The target is a bacterial PilZ domain-containing protein.

Target sequence: MKHPNGKGSNDRRKFPRVAVVSDIVEPIVLRYAQDKNSKSEFIPKHLQAQPAVLMNLSAGGMQLITFLAPPHAKIFKMTLTIPGLDRVPVQGRVVRVSKKGETYVVGIEFTKIAMKYQKRITQMAHDDVDCNTRLSLGLPEACVPDCSFHALCTKPQKAPHWPRKG

Starting binder sequence: MTRIIADGYRYTRVPIGDYRIIPVYEGDVPVAVFVLEVDARGRVRPRPRARQASPDSMTPAEFERAYREAVADVRAEVRAR

Predicted structure:
């Protein structure tokens, strides 16, 4: 059969099943936690933290722009802090590294993240999509007070502020 | 404008057209300048670029020059459109 079994064309389960927070440009610090159970995983001091930019985020992973290429497939621990997510411990694995000039675009798959943070990120992604839907419909009150994406939002239609729970 | 990312890191975000220029500091030491192009919804376009300080750090004068050059380059690109 010269029908390549629709390898690329029939792999439809890849579209679009993961809610992704993608309306962001958020500087972060990629901070490696030292694993006390793995003495061979020593990270030099100048590599213990580096600035990066978070480009998208889902319950299953994230995509970053970094200055240094982490080893592919290496599992490491880090803490994610962005507006709306305070000091979230994650364990991740580098699944993709692509050099772009003086930087790298890095895909990270989460191997460990607490369920409460998975739920929070999923809700942020859903609220971002709902906001975009309301905007596409021309609704004048697209920004709603219970939006979990609000702390990250940079859209021009963003309401000035909502009370924060601290 | 200035936002604290984590212990000792801070940044600002300077919009110029579809670009965001993001100088980053560790304390008072400049460590990076990101130059990112975003779409109308604020997402980074597929081919981002950035400039990093040297492996250790830049002097304040070197950083200021790199930052001014990044701003000038971005403004020229915006005008060429």

All structures and outcomes here are computed predictions, and none was checked by experiment.

## Trial 1: A32->D and V44->S

The starting design served as the reference, the best design so far. Its strand residue A32 lay against target F67, and its loop residue V44 against target V25 and M55. With A32->D and V44->S, it was predicted to bind far more weakly and could not be placed reliably on the target. Putting polar groups on two hydrophobic patches probably cost more in lost hydration than it returned, though either swap could have dominated.

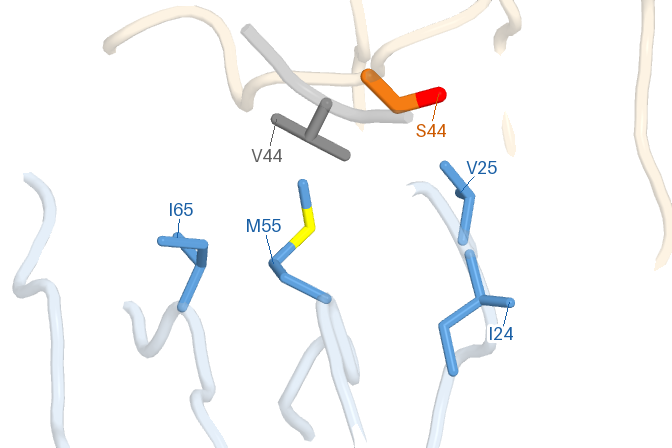
Binder V44->S beside target I24, V25, M55 and I65, with the old side chain gray, the new one orange and target residues blue. Dashes in these pictures mark polar contacts in a single prediction; the description keeps to bonds found in a majority of the models.

## Trial 2: R3->N and G42->W

Binder R3, in the first strand, grazed target P83, while loop residue G42 grazed target D23 and V25. The variant with R3->N and G42->W scored below the reference, and its binding mode was uncertain. Such faint contacts explain little, although tryptophan may have crowded the loop or denied it a shape that glycine permits.

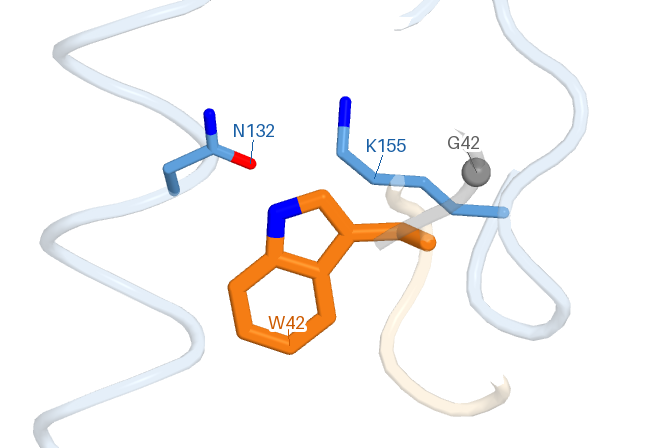
Binder G42->W with target N132 and K155.

## Trial 3: M1->E

M1, at the binder's N-terminus, had no lasting contact with the target. M1->E left predicted binding essentially unchanged and was not kept. The glutamate found no partner either, so its charge probably just faced solvent.

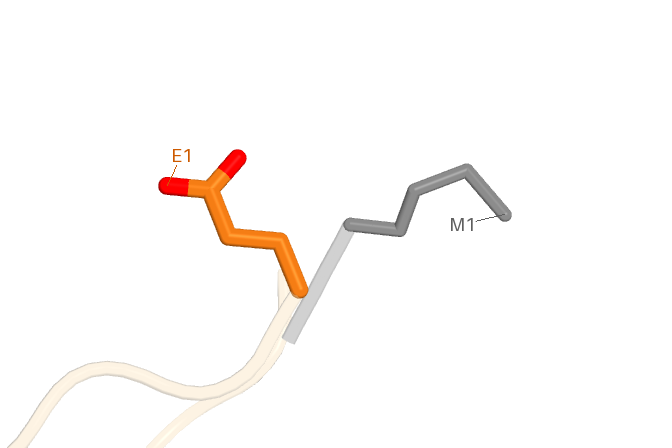
Binder M1->E, with no target residue near enough to draw.

## Trial 4: D7->N and A32->R

Binder loop residue D7 brushed target R31, and binder A32 rested on target F67. D7->N with A32->R scored level with the reference, which stayed in place.

The binder shifted. Its N7 met target V29, its Y9 reached target Q50, and its V38 and G42 engaged target S22, the latter through a backbone hydrogen bond. Binder R32 kept the contact with F67. Arginine can lay its long chain and flat tip against an aromatic ring, which may explain why this charged residue was tolerated.

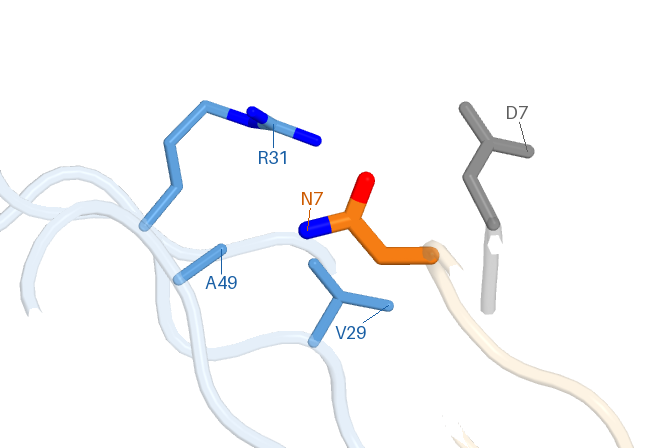
Binder D7->N near target V29, R31 and A49, with the old binder laid onto the new pose.

## Trial 5: F34->I and R41->S

Binder strand residue F34 covered target P51, A52, V53 and F67, and loop residue R41 formed a salt bridge with target D23. Together, F34->I and R41->S were expected to hurt, and no dependable complex emerged. Isoleucine probably could not span the patch as the ring had, but the loss of the arginine's charge may also have mattered.

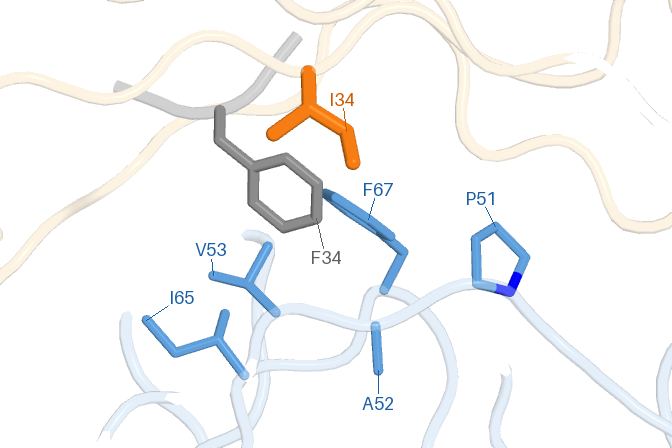
Binder F34->I with target P51, A52, V53, I65 and F67.

## Trial 6: A32->V and R43->Q

Binder A32 touched target F67, and R43, in a binder loop, was salt-bridged to target D23. With A32->V and R43->Q, the modelled interface improved, and both swaps entered the reference.

Binder V32 stayed on F67, while Q43 only skimmed D23. The pose shifted, and the binder's E26 gained a salt bridge with target K45. Valine suits a strand and offers an aromatic ring more nonpolar surface than alanine does, a plausible benefit that this pair of swaps could not isolate.

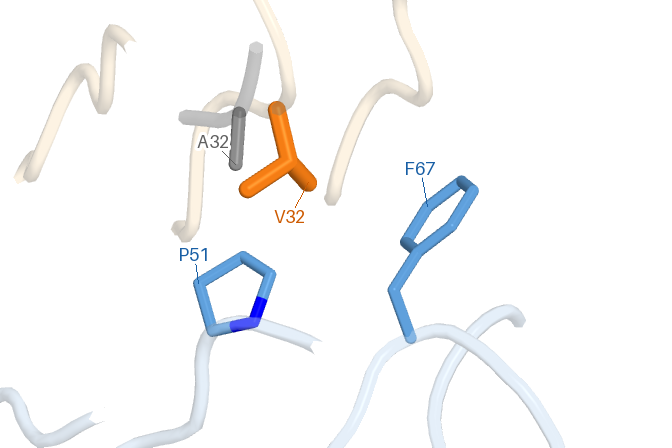
Binder A32->V with target P51 and F67.

## Trial 7: V44->A

Binder V44 sat against target V25 and M55. Trimming it with V44->A made no real difference to predicted binding, so valine remained.

The alanine still reached M55 but not V25. Binder P55 gained target F67 and L68, while binder A50 left F67 and binder E26 lost its close packing with target K45. A small nonpolar residue seemed sufficient at 44, perhaps with gains elsewhere offsetting the losses.

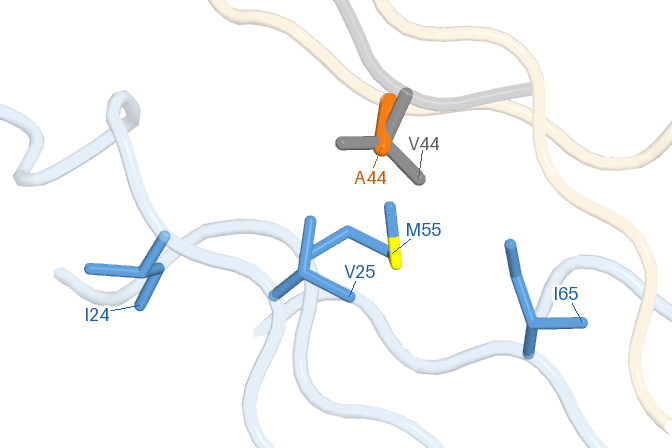
Binder V44->A with target I24, V25, M55 and I65.

## Trial 8: R13->K and L36->E

Binder loop residue R13 hydrogen-bonded to the backbone of target V25 and formed a salt bridge with target E26. Binder strand residue L36 leaned on target V53 and I65. After R13->K and L36->E, the design scored far below the reference, with no trustworthy placement.

Lysine keeps the charge but lacks arginine's forked head, which can serve two partners at once. Glutamate would have put a charge against two nonpolar side chains. Either change could account for the loss.

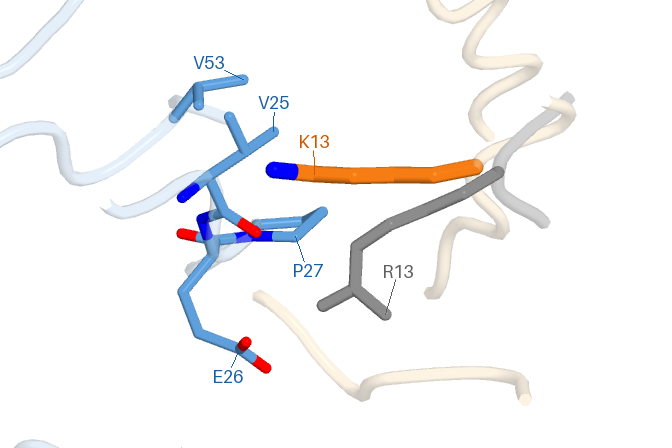
Binder R13->K near target V25, E26, P27 and V53, with the variant laid onto the earlier design's pose.

## Trial 9: P46->E and P48->L

In one binder loop, P46 contacted target I65, K100 and V105, and P48 lightly touched target G101 and E102. Predicted binding held steady under P46->E and P48->L, and neither was kept.

Neither new residue held a lasting contact. Binder D7 gained target V29, and binder Y11 lost its hydrogen bond to target E26. The two prolines apparently contributed little that was essential in this pose.

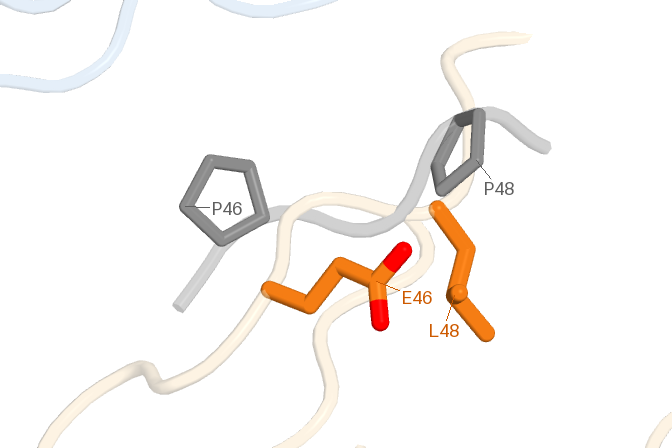
Binder P46->E and P48->L, with the old binder laid onto the new pose and no target residue near enough to draw.

## Trial 10: L36->K and G42->E

Binder L36 lay on target V53 and I65, and binder G42 was at the fringe of target D23. L36->K with G42->E caused a large deterioration in the modelled interface, leaving the pose unresolved.

Both charges had now fared badly at 36, suggesting that this patch needed a nonpolar partner. Each came with another swap, however, and here binder E42 might also have repelled D23.

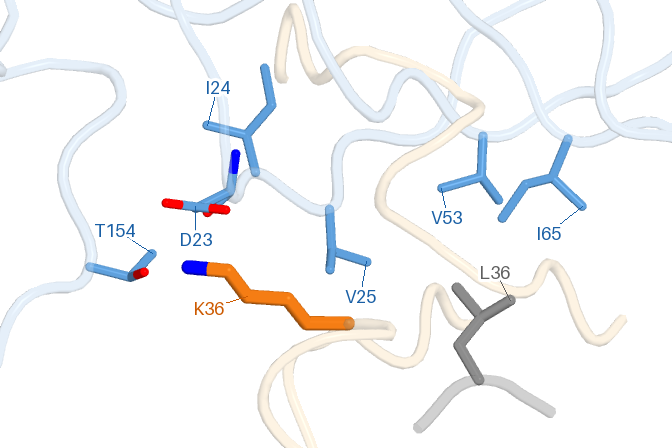
Binder L36->K near target D23, I24, V25, V53, I65 and T154, with the variant laid onto the earlier design's pose.

## Trial 11: I22->E and V44->M

Binder strand residue I22 rested on target P27, and binder V44 on target V25 and M55. The design carrying I22->E and V44->M was predicted to bind much more weakly, and its position on the target was unclear. Glutamate is a poor partner for proline's nonpolar ring, and methionine may have been too long for a site where valine and alanine fitted.

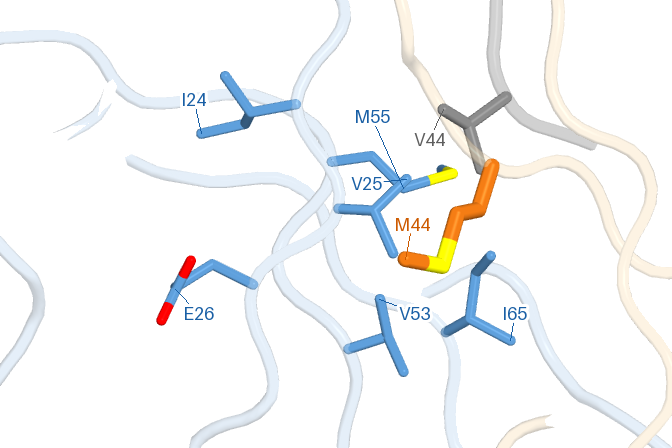
Binder V44->M near target I24, V25, E26, V53, M55 and I65, with the variant laid onto the earlier design's pose.

## Trial 12: V24->I and R51->Y

These binder strand residues met different parts of the target: V24 contacted P51, and R51 brushed F67 and E102. V24->I plus R51->Y scored above the reference and replaced it.

Binder I24 remained on target P51, whereas binder Y51 had no persistent contact. Binder P55 gained target H46, but binder Y11, I22 and P46 lost interactions with target E26, P27 and K100, respectively. Isoleucine's extra carbon may have improved the fit, though these contacts did not clearly explain the gain or assign it to one swap.

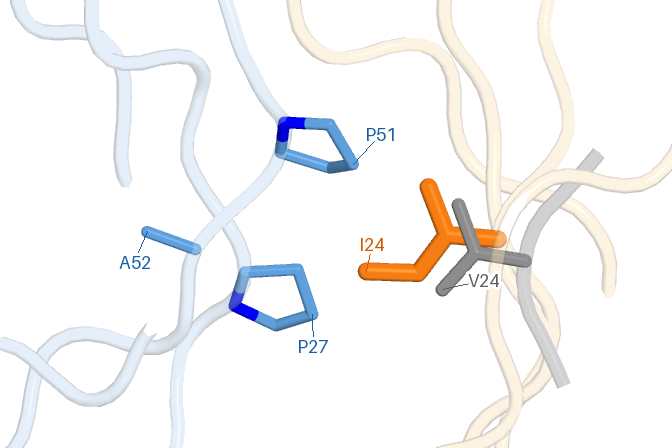
Binder V24->I with target P27, P51 and A52.

## Trial 13: F34->M and P48->V

Binder F34 now lay across target V53, T66 and F67, and binder P48 touched target I65. F34->M with P48->V was expected to hurt severely, and no convincing bound arrangement was found.

Position 48 had accepted leucine in an earlier reference, whereas both variants lacking F34 lost ground. This pointed toward a need for a broad, rigid ring at 34, without excluding a cost from valine at 48.

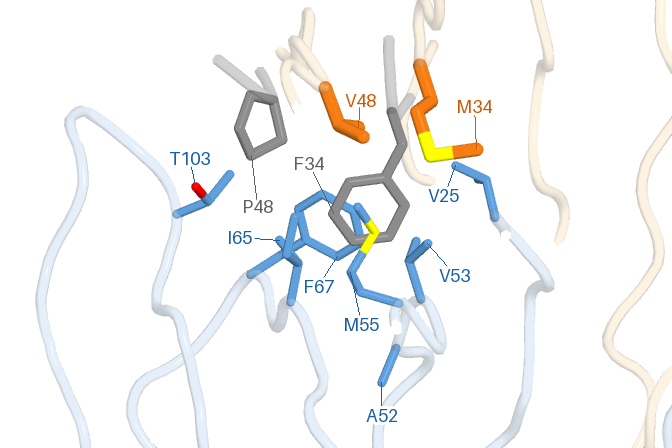
Binder F34->M and P48->V with target V25, A52, V53, M55, I65, F67 and T103.

## Trial 14: Q52->Y

Binder loop residue Q52 lay against target F67. With Q52->Y alone, the design was predicted to bind far more tightly and became the reference.

Tyrosine kept the same partner, so the gain probably came from a better contact. Its aromatic ring offers phenylalanine a broad, largely nonpolar face, where glutamine had offered a flexible chain with a polar tip.

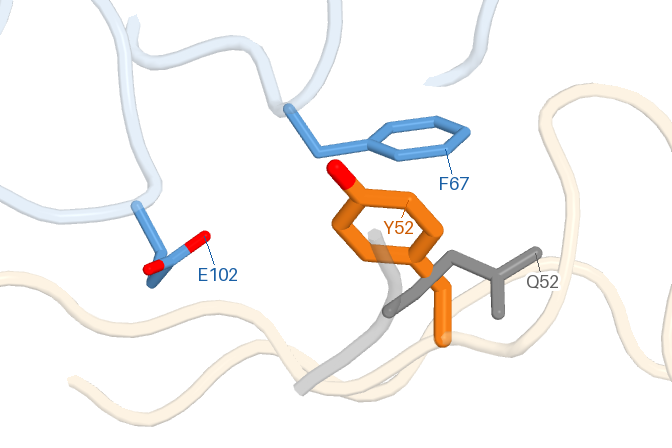
Binder Q52->Y with target F67 and E102.

## Trial 15: Q43->R

Binder Q43 was in contact with target D23. Q43->R, which restored the starting residue, scored about the same as the reference and was not adopted.

The arginine touched D23 without recovering its salt bridge. Charge at 43 therefore seemed unimportant here, hinting that A32->V had supplied the gain in trial 6, although the surrounding design had since changed.

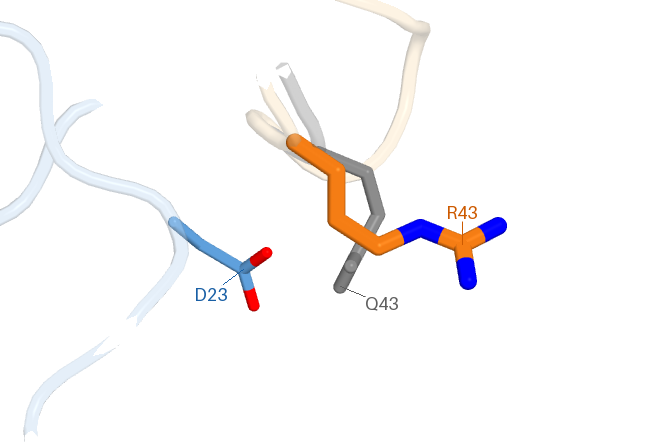
Binder Q43->R with target D23.

## Trial 16: Y9->F and V44->W

Binder strand residue Y9 contacted target V29 and P51, and binder V44 contacted target M55. The modelled interface deteriorated sharply with Y9->F and V44->W.

Binder F9 kept both partners, and W44 reached target M55, I65 and V105. Binder V38 gained target V25, and binder Y51 gained target F67 and E102. Yet binder E26 lost target K45, salt bridge included, and binder F34 lost target I65. The bulky tryptophan may have pried the surfaces out of register, though the missing hydroxyl at 9 could also have contributed.

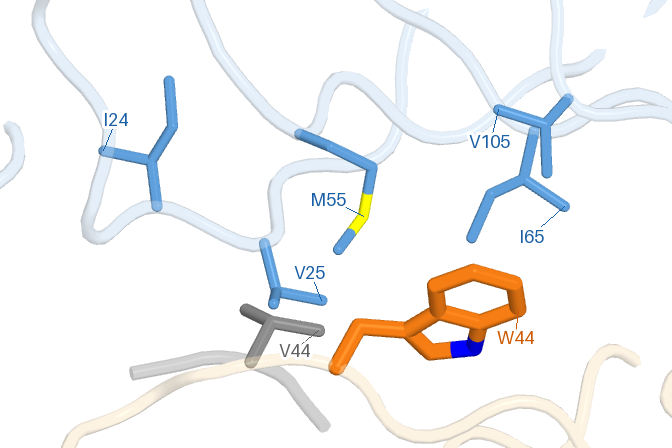
Binder V44->W with target I24, V25, M55, I65 and V105.

## Trial 17: R49->K

Binder strand residue R49 only skimmed target T103. The variant with R49->K scored far below the reference.

The lysine grazed target E102 and T103. Binder P48 gained a backbone hydrogen bond with E102 but left target I65, and binder D56 lost its hydrogen bonds to the side chain and backbone of target H46. The local contacts hardly explained so large a loss, so arginine may have helped position this stretch of the binder.

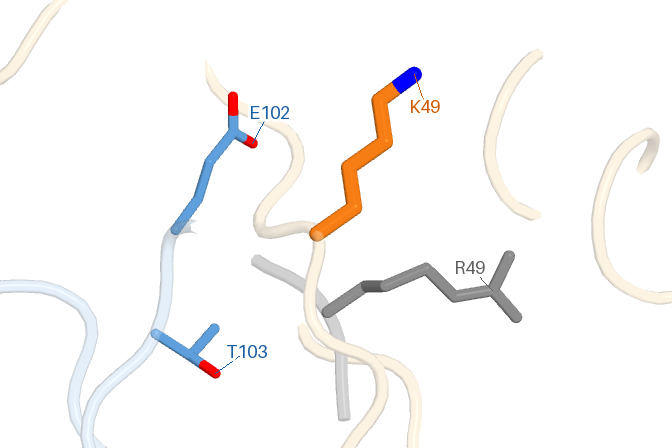
Binder R49->K with target E102 and T103.

## Trial 18: A40->Y

Binder loop residue A40 made glancing contact with target P156. A40->Y was predicted to weaken binding greatly.

The tyrosine merely brushed target D23. Binder R20, I22 and F34 gained target V25, P27 and T103, respectively. Meanwhile, binder P55 left target H46 and L68, and binder D56 lost its hydrogen bond to the H46 backbone. The ring may have nudged the binder away from H46, whose contacts had also suffered in trial 17.

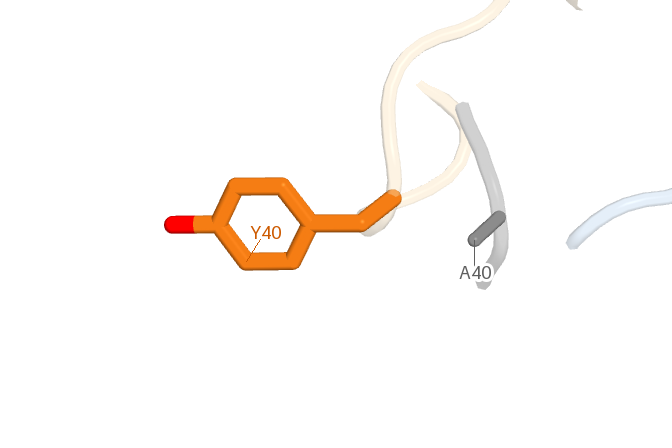
Binder A40->Y, with the old binder laid onto the new pose and no target residue near enough to draw.

## The design and its target

The best design came from trial 14 and carried V24->I, A32->V, R43->Q, R51->Y and Q52->Y. It scored far above the starting design, and its interface was predicted with confidence.

Final binder sequence: MTRIIADGYRYTRVPIGDYRIIPIYEGDVPVVVFVLEVDARGQVRPRPRAYYASPDSMTPAEFERAYREAVADVRAEVRAR

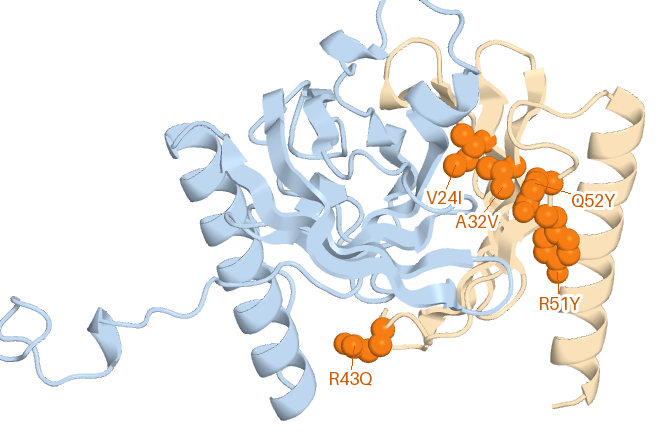
The whole final complex, with the target pale blue, the binder pale orange and side chains that differ from the start shown as orange spheres.

The predictions favored nonpolar cover for the target's P51, A52, V53, M55, I65 and F67. The clearest preference was for an aromatic ring at binder 52, against F67. Evidence from paired swaps also supported phenylalanine at binder 34, leucine at 36, valine at 32 and perhaps isoleucine at 24. Binder 44, facing M55, did best with a small nonpolar side chain. Binder I5, Y9 and Y11 covered the target strand from P27 to V29, though their individual contributions were never isolated.

Polar contacts completed the modelled interface. Binder R13 held the target's E26 and V25 backbone, binder D7 paired with target R31, and binder E26 with target K45. Binder P55 and D56 engaged target H46, and both single swaps that disturbed this contact were predicted to hurt greatly.

The predictions argued against lysine in place of arginine at binder 49 and tyrosine at 40. Less directly, they disfavored charges at 22 and 36, aspartate at 32, bulk or polarity at 44, and replacing F34, R13 or G42. Binder positions 1 and 43 tolerated the swaps tried there. Overall, the models favored well-matched side chains on the hydrophobic patch that left the surrounding polar contacts intact.